# Nanobody replacements against Schizosaccharomyces N-alpha-acetyltransferase 40

Target, N-alpha-acetyltransferase 40: MTDKTKQKWNISDEAYLEKNGLTMEFFSLMENNALKECFALVKENMQCLYENSVLRWDEGEKWREMSMDTLRYVCLYSTERHELVGFMSFEETVEADLPCLYLYELQITMKMRRKGCGSWLMKQLLRIAERRQIPYVFLTVFGKNEQALKFYRQFHFSPHATSPQSKMFRSGKVVHPDYYILYTRV

Starting nanobody: QVQLVESGGGLVQAGGSLRLSCAASGYTFSRYTMGWFRQAPGKEREGVAAMYGVSGSTLYADSVKGRFTISRDKGKNTVYLQMDSLKPEDTATYYCAALISVAGGGYPVQWGQGTQVTVSS

The two are predicted to dock like this:
Amino acid sequence: MTDKTKQKWNISDEAYLEKNGLTMEFFSLMENNALKECFALVKENMQCLYENSVLRWDEGEKWREMSMDTLRYVCLYSTERHELVGFMSFEETVEADLPCLYLYELQITMKMRRKGCGSWLMKQLLRIAERRQIPYVFLTVFGKNEQALKFYRQFHFSPHATSPQSKMFRSGKVVHPDYYILYTRV
Amino acid sequence: QVQLVESGGGLVQAGGSLRLSCAASGYTFSRYTMGWFRQAPGKEREGVAAMYGVSGSTLYADSVKGRFTISRDKGKNTVYLQMDSLKPEDTATYYCAALISVAGGGYPVQWGQGTQVTVSS
Repeated sequence: MTDKTKQKWNISDEAYLEKNGLTMEFFSLMENNALKECFALVKENMQCLYENSVLRWDEGEKWREMSMDTLRYVCLYSTERHELVGFMSFEETVEADLPCLYLYELQITMKMRRKGCGSWLMKQLLRIAERRQIPYVFLTVFGKNEQALKFYRQFHFSPHATSPQSKMFRSGKVVHPDYYILYTRV
Repeated sequence: QVQLVESGGGLVQAGGSLRLSCAASGYTFSRYTMGWFRQAPGKEREGVAAMYGVSGSTLYADSVKGRFTISRDKGKNTVYLQMDSLKPEDTATYYCAALISVAGGGYPVQWGQGTQVTVSS
């Protein structure tokens, strides 16, 4: 990793970072030590959900997934202790023939939830897309995750035509699909 | 909408072979884990084979090891299941599945509609 790589992706909203005692690091190519911290956060947050899925949690495969050299990372640390408090990972790709950034992971520690970290990271993702002249951002989200759906709607994400759709029954009950594919134009 | 379309099922005699295909539309599958599952009448759906999207590592149910092979075309949205030395107990509806990576972690499953495989004695 080089200082030039970190500097290129250091997208400031410095007032937010200073107010919350946070330091941001950008990784164009993820470092092993930083990846270990991100992996531990994913495991802490999500392992039990994976154990109830069709495929069980597999540490080796998750590590390989998170190690893809197409992934870029933005990590947030407490300045005082240099402790990871949240991160996002994304890749530049094409979805449904649209050039995009694809948000792969967005994870926040319990302590830092509801303090604007997720919004800050999302704003940085949108700014990165704008600067790189990438017209879309895509993501996938669990259909049952109402909080995440509300969060992404704030950033004007909506279901893409390729997304599974909700179904409304005569009772007025809305059944969400297992997941949505959401996108927004930058 | 993302769709998984299975093909290649049919009727075959015991000891024969079939090759199932699963084509995905709307996505590049290089980041998804793909799998094959089957369900015989009156039984629960069971995993048959899977291929991890990033590593390409494969998993097989013990009942099919050495007889079935999962593969995919590099860079394509198609996964295959080569089924050799078929037995009557392999008779089932075979489903393709994609494990969709979600922001915030987790893998919801996209299922295909299924293709029937019938192995006669």

The site combined helices, strands and loops. The nanobody's CDR3 lay against target strand residues, including Leu103 and Thr140 to Phe142, while CDR2 met the helix bearing target Glu61 and Glu65. Numbering is sequential along each chain, with no antibody scheme applied.

All structures and binding effects were computed, and none was measured. Each mutant was built on and compared with the template, the best design up to that point.

## Tyr52→Arg/Gly105→Ser/Tyr107→Gly

Binder Tyr52, in CDR2, hydrogen-bonded to target Asp58 and lay against Glu61. In CDR3, Gly105 only grazed the target, while Tyr107 rested on target Tyr50 and hydrogen-bonded to Glu65. Modelled with the target, this mutant appeared a far weaker binder and was dropped. It had no reliable pose. Losing both aromatic rings was a plausible cause, but the replacements could not be judged separately.

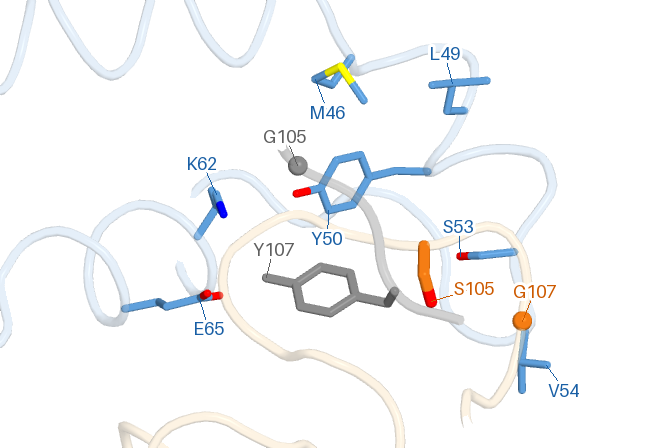
Gly105→Ser/Tyr107→Gly overlaid on the template pose near target Met46, Tyr50 and Glu65, with old side chains gray, new ones orange and target residues blue. Here and below, any dashes link polar atoms that lie close in one sampled model; the text counts only contacts that most of the models share.

## Gly106→Tyr

Binder Gly106, in CDR3, hydrogen-bonded through its backbone to target Tyr50. In complex with the target, the mutant was predicted to bind less favorably than the template, which was retained. No convincing placement emerged, suggesting that the loop needed glycine's flexibility or had no room for a ring.

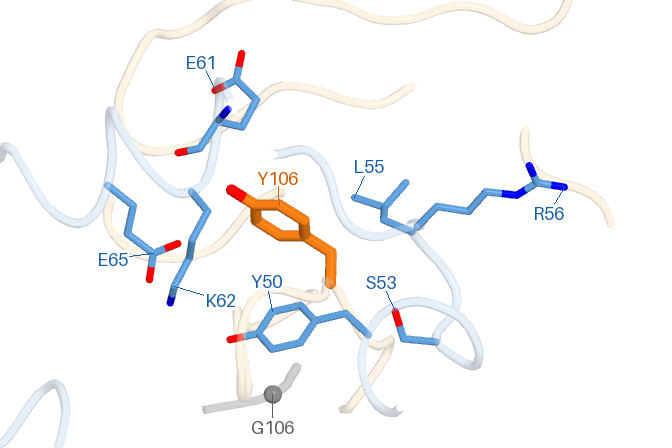
Gly106→Tyr overlaid on the template pose near target Tyr50, Leu55 and Lys62.

## Gly104→Gln

The backbone of binder Gly104, also in CDR3, hydrogen-bonded to target Gln107. The replacement did essentially nothing to predicted binding and was not adopted. The glutamine leaned on and hydrogen-bonded to target Tyr152, and binder Ala103 gained a backbone bond to target Leu106. The bond to Gln107 disappeared, however, so gains and losses may have cancelled.

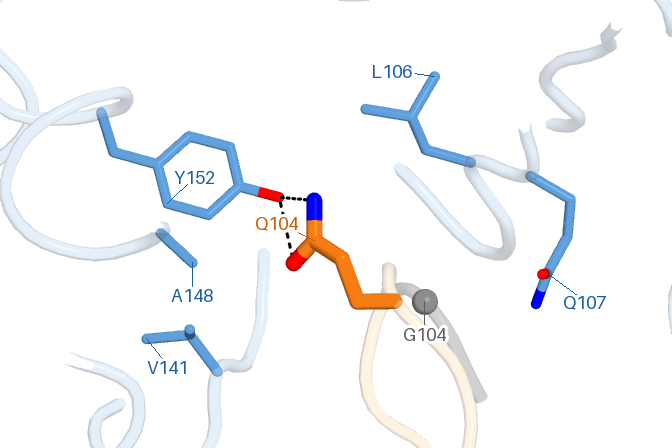
Gly104→Gln with target Leu106, Gln107 and Tyr152.

## Tyr107→Ile

Binder Tyr107 set its ring against target Tyr50 and hydrogen-bonded to Glu65. Following the replacement, predicted binding was reduced, and the template stood. The pose was uncertain. Isoleucine is hydrophobic too, but it probably could not substitute for a flat ring with a polar tip.

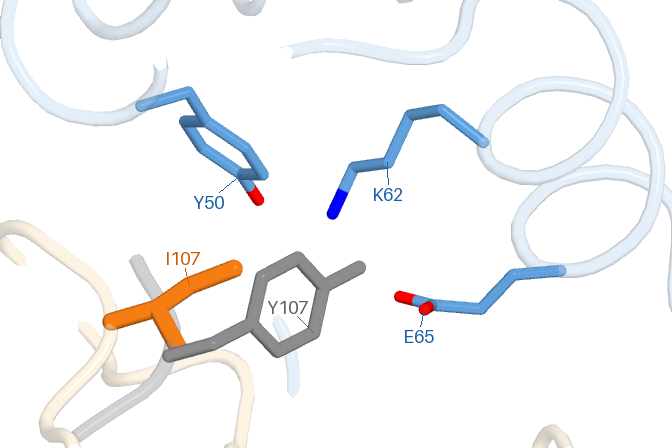
Tyr107→Ile with target Tyr50, Lys62 and Glu65.

## Val54→Leu/Ala103→Leu/Gly104→Lys

Binder Val54, in CDR2, sat against target Arg64, Glu65 and Met68. Binder Ala103 touched target Leu103 and paired backbones with Thr140, while binder Gly104 bonded to target Gln107. The modelled mutant seemed a weaker binder and was set aside. Its placement was unresolved. Every side chain had grown, so crowding was possible, though its source was unknown.

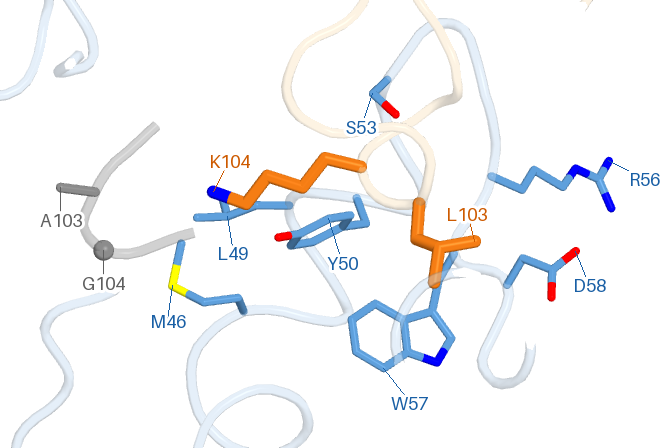
Ala103→Leu/Gly104→Lys overlaid on the template pose near target Met46, Leu49 and Tyr50.

## Ala103→Val

Binder Ala103 offered only a methyl group to target Leu103, beside its backbone bond to Thr140. The mutant was computed to bind more favorably and became the template. Valine preserved those contacts and also reached target Leu106. A small branched side chain, well suited to strand geometry, probably filled this hydrophobic space better. The gain came despite lost contacts elsewhere, between binder Val2, Arg31 and Ser57 and target Thr162, Tyr104 and Glu61, respectively.

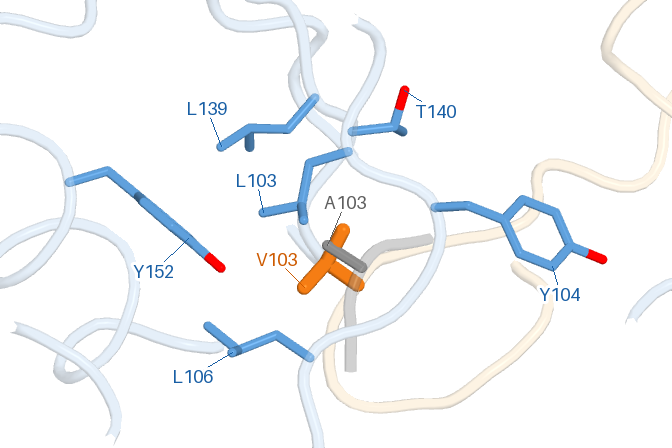
Ala103→Val with target Leu103, Leu106 and Thr140.

## Gly26→Arg

Binder Gly26, in CDR1, just brushed target Thr162. The effect on predicted binding was negligible, and glycine stayed. Arginine settled against Thr162 but formed no salt bridge, and this peripheral contact apparently added little.

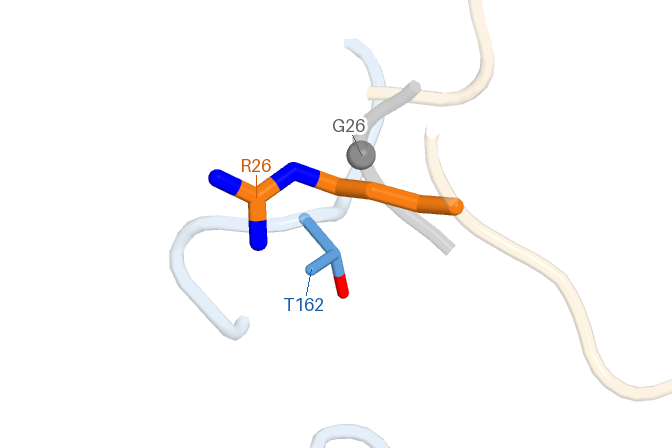
Gly26→Arg with target Thr162.

## Ile100→Thr

Binder Ile100, in CDR3, lay against target Tyr179. After the replacement, computed binding was reduced, so isoleucine stayed. Threonine left Tyr179 and only skimmed target Thr140. Binder Ser57 regained its bond to target Glu61 and binder Tyr107 met target Leu55, while binder Val54 left target Glu65. The shorter, more polar side chain probably gave up useful hydrophobic cover of the Tyr179 ring.

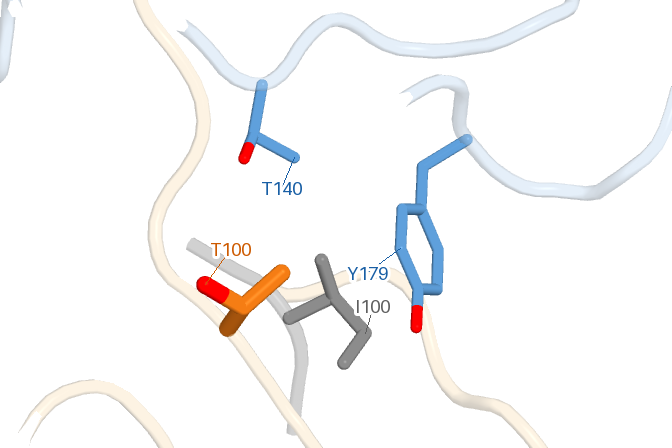
Ile100→Thr with target Thr140 and Tyr179.

## Ile100→Glu/Val102→Ala/Gly106→Pro

In CDR3, Ile100 contacted target Tyr179, Val102 covered target Thr140, Val141 and Phe142, and Gly106 now only grazed target Tyr50. In the modelled complex, the mutant looked a much weaker binder and was discarded. It found no dependable pose. Charge beside a ring, lost hydrophobic bulk and a stiffened backbone could each have contributed.

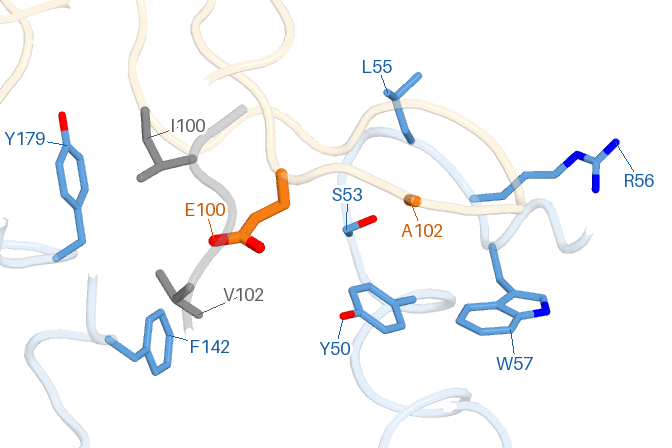
Ile100→Glu/Val102→Ala overlaid on the template pose near target Tyr50, Phe142 and Tyr179.

## Ile100→Arg/Gly104→Trp/Gly106→Val/Val109→Tyr

Binder Ile100 and Val109 rested on target Tyr179 and Val54, respectively. Binder Gly104 lightly touched target Met46, Leu49 and Leu106, as Gly106 did target Tyr50. Predicted binding was far less favorable, and the template was kept. The complex was poorly defined. So much added bulk may have kept CDR3 from fitting, but no single replacement could be blamed.

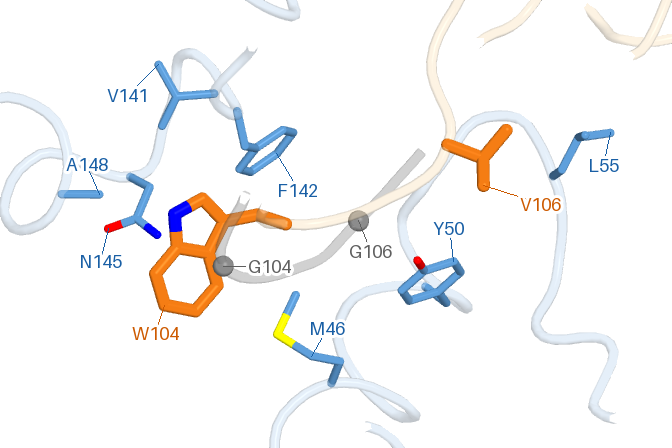
Gly104→Trp/Gly106→Val with target Met46, Tyr50 and Phe142.

## Ser101→Arg

Binder Ser101, in CDR3, made only glancing contact with target Tyr104 and Thr140. The replacement improved predicted binding and was carried forward. Arginine formed salt bridges with target Glu65 and Glu105 and lay along Tyr104, while binder Tyr27 gained contact with target Glu95. Reaching the acidic pair probably outweighed repulsion from nearby target Lys62.

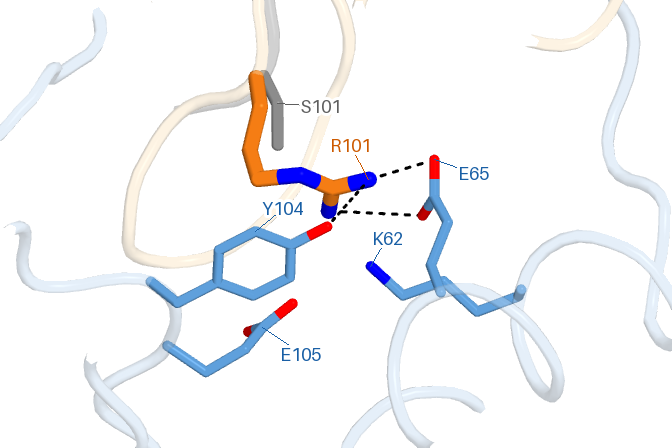
Ser101→Arg with target Lys62, Glu65, Tyr104 and Glu105.

## Leu99→Phe/Gly104→Gln/Val109→Ile

In CDR3, Leu99 pressed against target Leu55. Gly104 was loosely in touch with target Met46 and Glu105 to Gln107, and Val109 with target Asn52 and Asp178. With these replacements, predicted binding was enhanced, and the mutant became the template.

Phe99 stayed on Leu55, Gln104 met target Phe142 and made a backbone bond to Gln107, and Ile109 only brushed Asp178. Binder Val103 gained contact with target Glu105 and Tyr152 and a backbone bond to Leu106, although binder Tyr27 left target Glu95. The loop seemed better seated. Gln104 alone had been neutral on an earlier template, and the credit could not be divided.

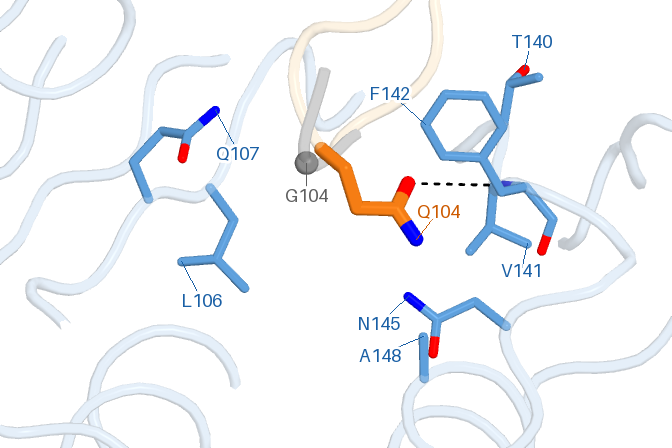
Gly104→Gln with target Leu106, Gln107 and Phe142.

## Tyr52→Asp

Binder Tyr52 now lay against target Leu55 and Glu61. The modelled mutant appeared a far weaker binder and was rejected. It had no trustworthy pose. Aspartate removed the ring and would bring negative charge near target Asp58 and Glu61, and both effects were probably unfavorable.

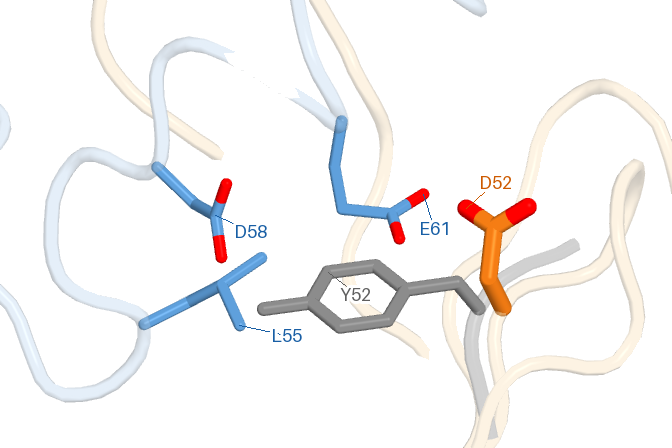
Tyr52→Asp overlaid on the template pose near target Leu55, Asp58 and Glu61.

## Thr28→Gly/Tyr52→Gln/Val103→Ile/Tyr107→Phe

Binder Thr28, in CDR1, hydrogen-bonded to target Glu95, and binder Tyr52 covered target Leu55 and Glu61. Binder Val103 nestled among target Leu103, Glu105, Leu106, Val141 and Tyr152, pairing backbones with Leu106 and Thr140. Binder Tyr107 engaged target Tyr50 and Glu65. The mutant was predicted to bind much less favorably and was not kept.

Gly28 lost the bond to Glu95, Gln52 left Leu55, Ile103 lost the backbone bond to Leu106, and Phe107, lacking a hydroxyl, lost the bond to Glu65. Binder Gln110 also stopped bonding to target Tyr179, and binder Val54 left target Glu65. Together these losses probably outweighed new contacts from binder Gln1 and Tyr27 around target Thr162.

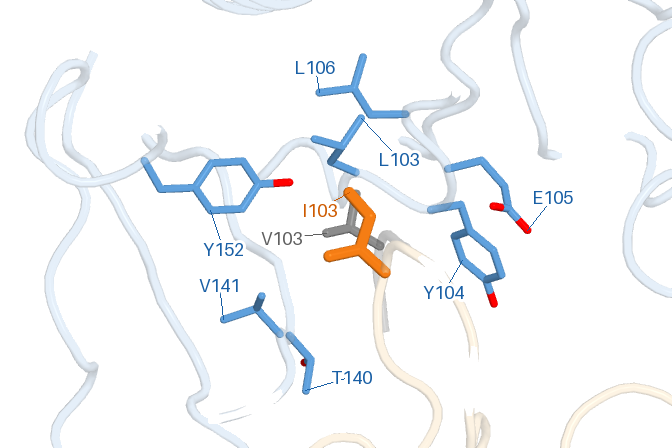
Val103→Ile with target Leu103, Leu106, Thr140 and Tyr152.

## Tyr32→Phe

Binder Tyr32, in CDR1, had only slight contact with target Tyr102. The replacement made essentially no difference to predicted binding, and the template remained. Phenylalanine had no persistent target contact, although binder Gln1 gained packing and a backbone bond with target Thr162. The hydroxyl seemed dispensable.

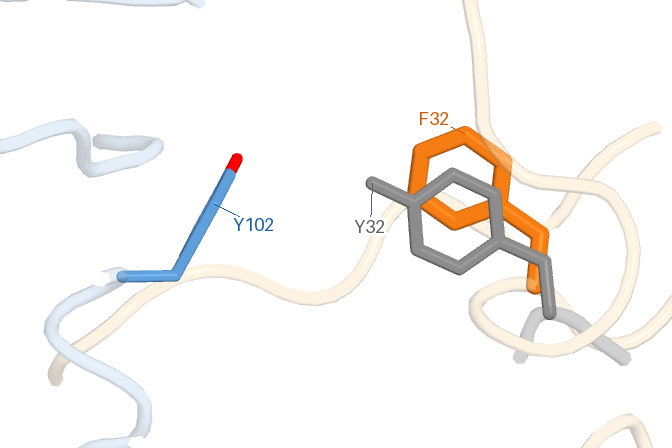
Tyr32→Phe with target Tyr102.

## Tyr32→Pro/Thr33→Val/Arg101→His/Pro108→Ala

In CDR1, Tyr32 grazed target Tyr102 and Thr33 had no lasting contact. In CDR3, Arg101 bridged target Glu65 and Glu105 and lay on Tyr104, close to Lys62, while Pro108 rested on target Phe142 and Tyr179. Following these replacements, computed binding was enhanced, and all were carried forward.

His101 gave up the salt bridges but hydrogen-bonded to Lys62 and the backbone of Tyr104, packing against Tyr104 and Glu105. Val33 reached target Leu55, Ala108 kept proline's partners, and Pro32 made no steady contact. Binder Val54 shifted from target Glu65 to Arg64, and binder Phe99 and Val103 reached target Val54 and Leu139, respectively. Relief of repulsion at Lys62 and added hydrophobic contact may both have helped, though neither was isolated.

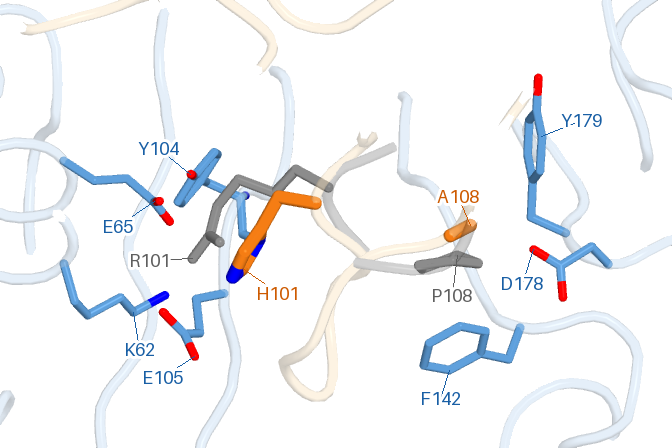
Arg101→His/Pro108→Ala with target Lys62, Glu65, Tyr104, Phe142 and Tyr179.

## Ser55→Asn

Binder Ser55, in CDR2, hydrogen-bonded to target Glu61. The modelled mutant seemed a weaker binder, so serine stayed. Asparagine held no stable target contact, suggesting that the short hydroxyl side chain was better placed to meet the carboxylate.

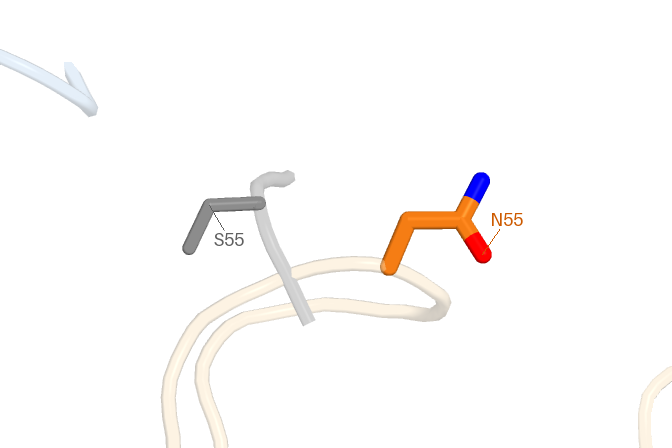
Ser55→Asn, with the template overlaid on the mutant's pose and no target residue near enough to be drawn.

## Final design

The best design carried Tyr32→Pro/Thr33→Val/Leu99→Phe/Ser101→His/Ala103→Val/Gly104→Gln/Pro108→Ala/Val109→Ile. It was predicted to bind far better than the starting nanobody, with a confidently modelled interface.

Final sequence: QVQLVESGGGLVQAGGSLRLSCAASGYTFSRPVMGWFRQAPGKEREGVAAMYGVSGSTLYADSVKGRFTISRDKGKNTVYLQMDSLKPEDTATYYCAAFIHVVQGGYAIQWGQGTQVTVSS

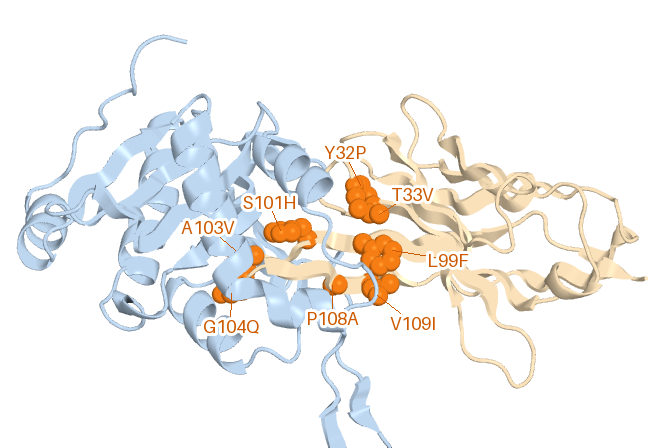
The final complex, with the target pale blue, the binder pale orange and side chains that differ from the start as orange spheres.

## What the predictions favor for this target

The predictions favored a CDR3 that paired backbones with target Leu106 and Thr140 and presented compact hydrophobic side chains. Valine suited binder position 103 better than alanine, while leucine and isoleucine appeared only in unfavorable combinations. Binder Ile100 covered target Tyr179, and binder Val102 covered target Phe142. Binder position 101 favored a polar side chain long enough to reach target Tyr104 and Glu105: arginine helped alone, and histidine served in the best combination.

Tyrosine was favored at binder positions 52 and 107, against target Leu55 and Tyr50, respectively, as was serine at 55, facing target Glu61. Binder Val33 and Phe99 added to the cover of target Leu55, though their separate contributions were unknown.

The predictions argued against an acid at binder position 52, a bulky ring at 106, a smaller polar residue at 100, loss of the ring at 107, and enlarging several CDR3 residues at once. Single replacements at the peripheral positions 26 and 32 changed little.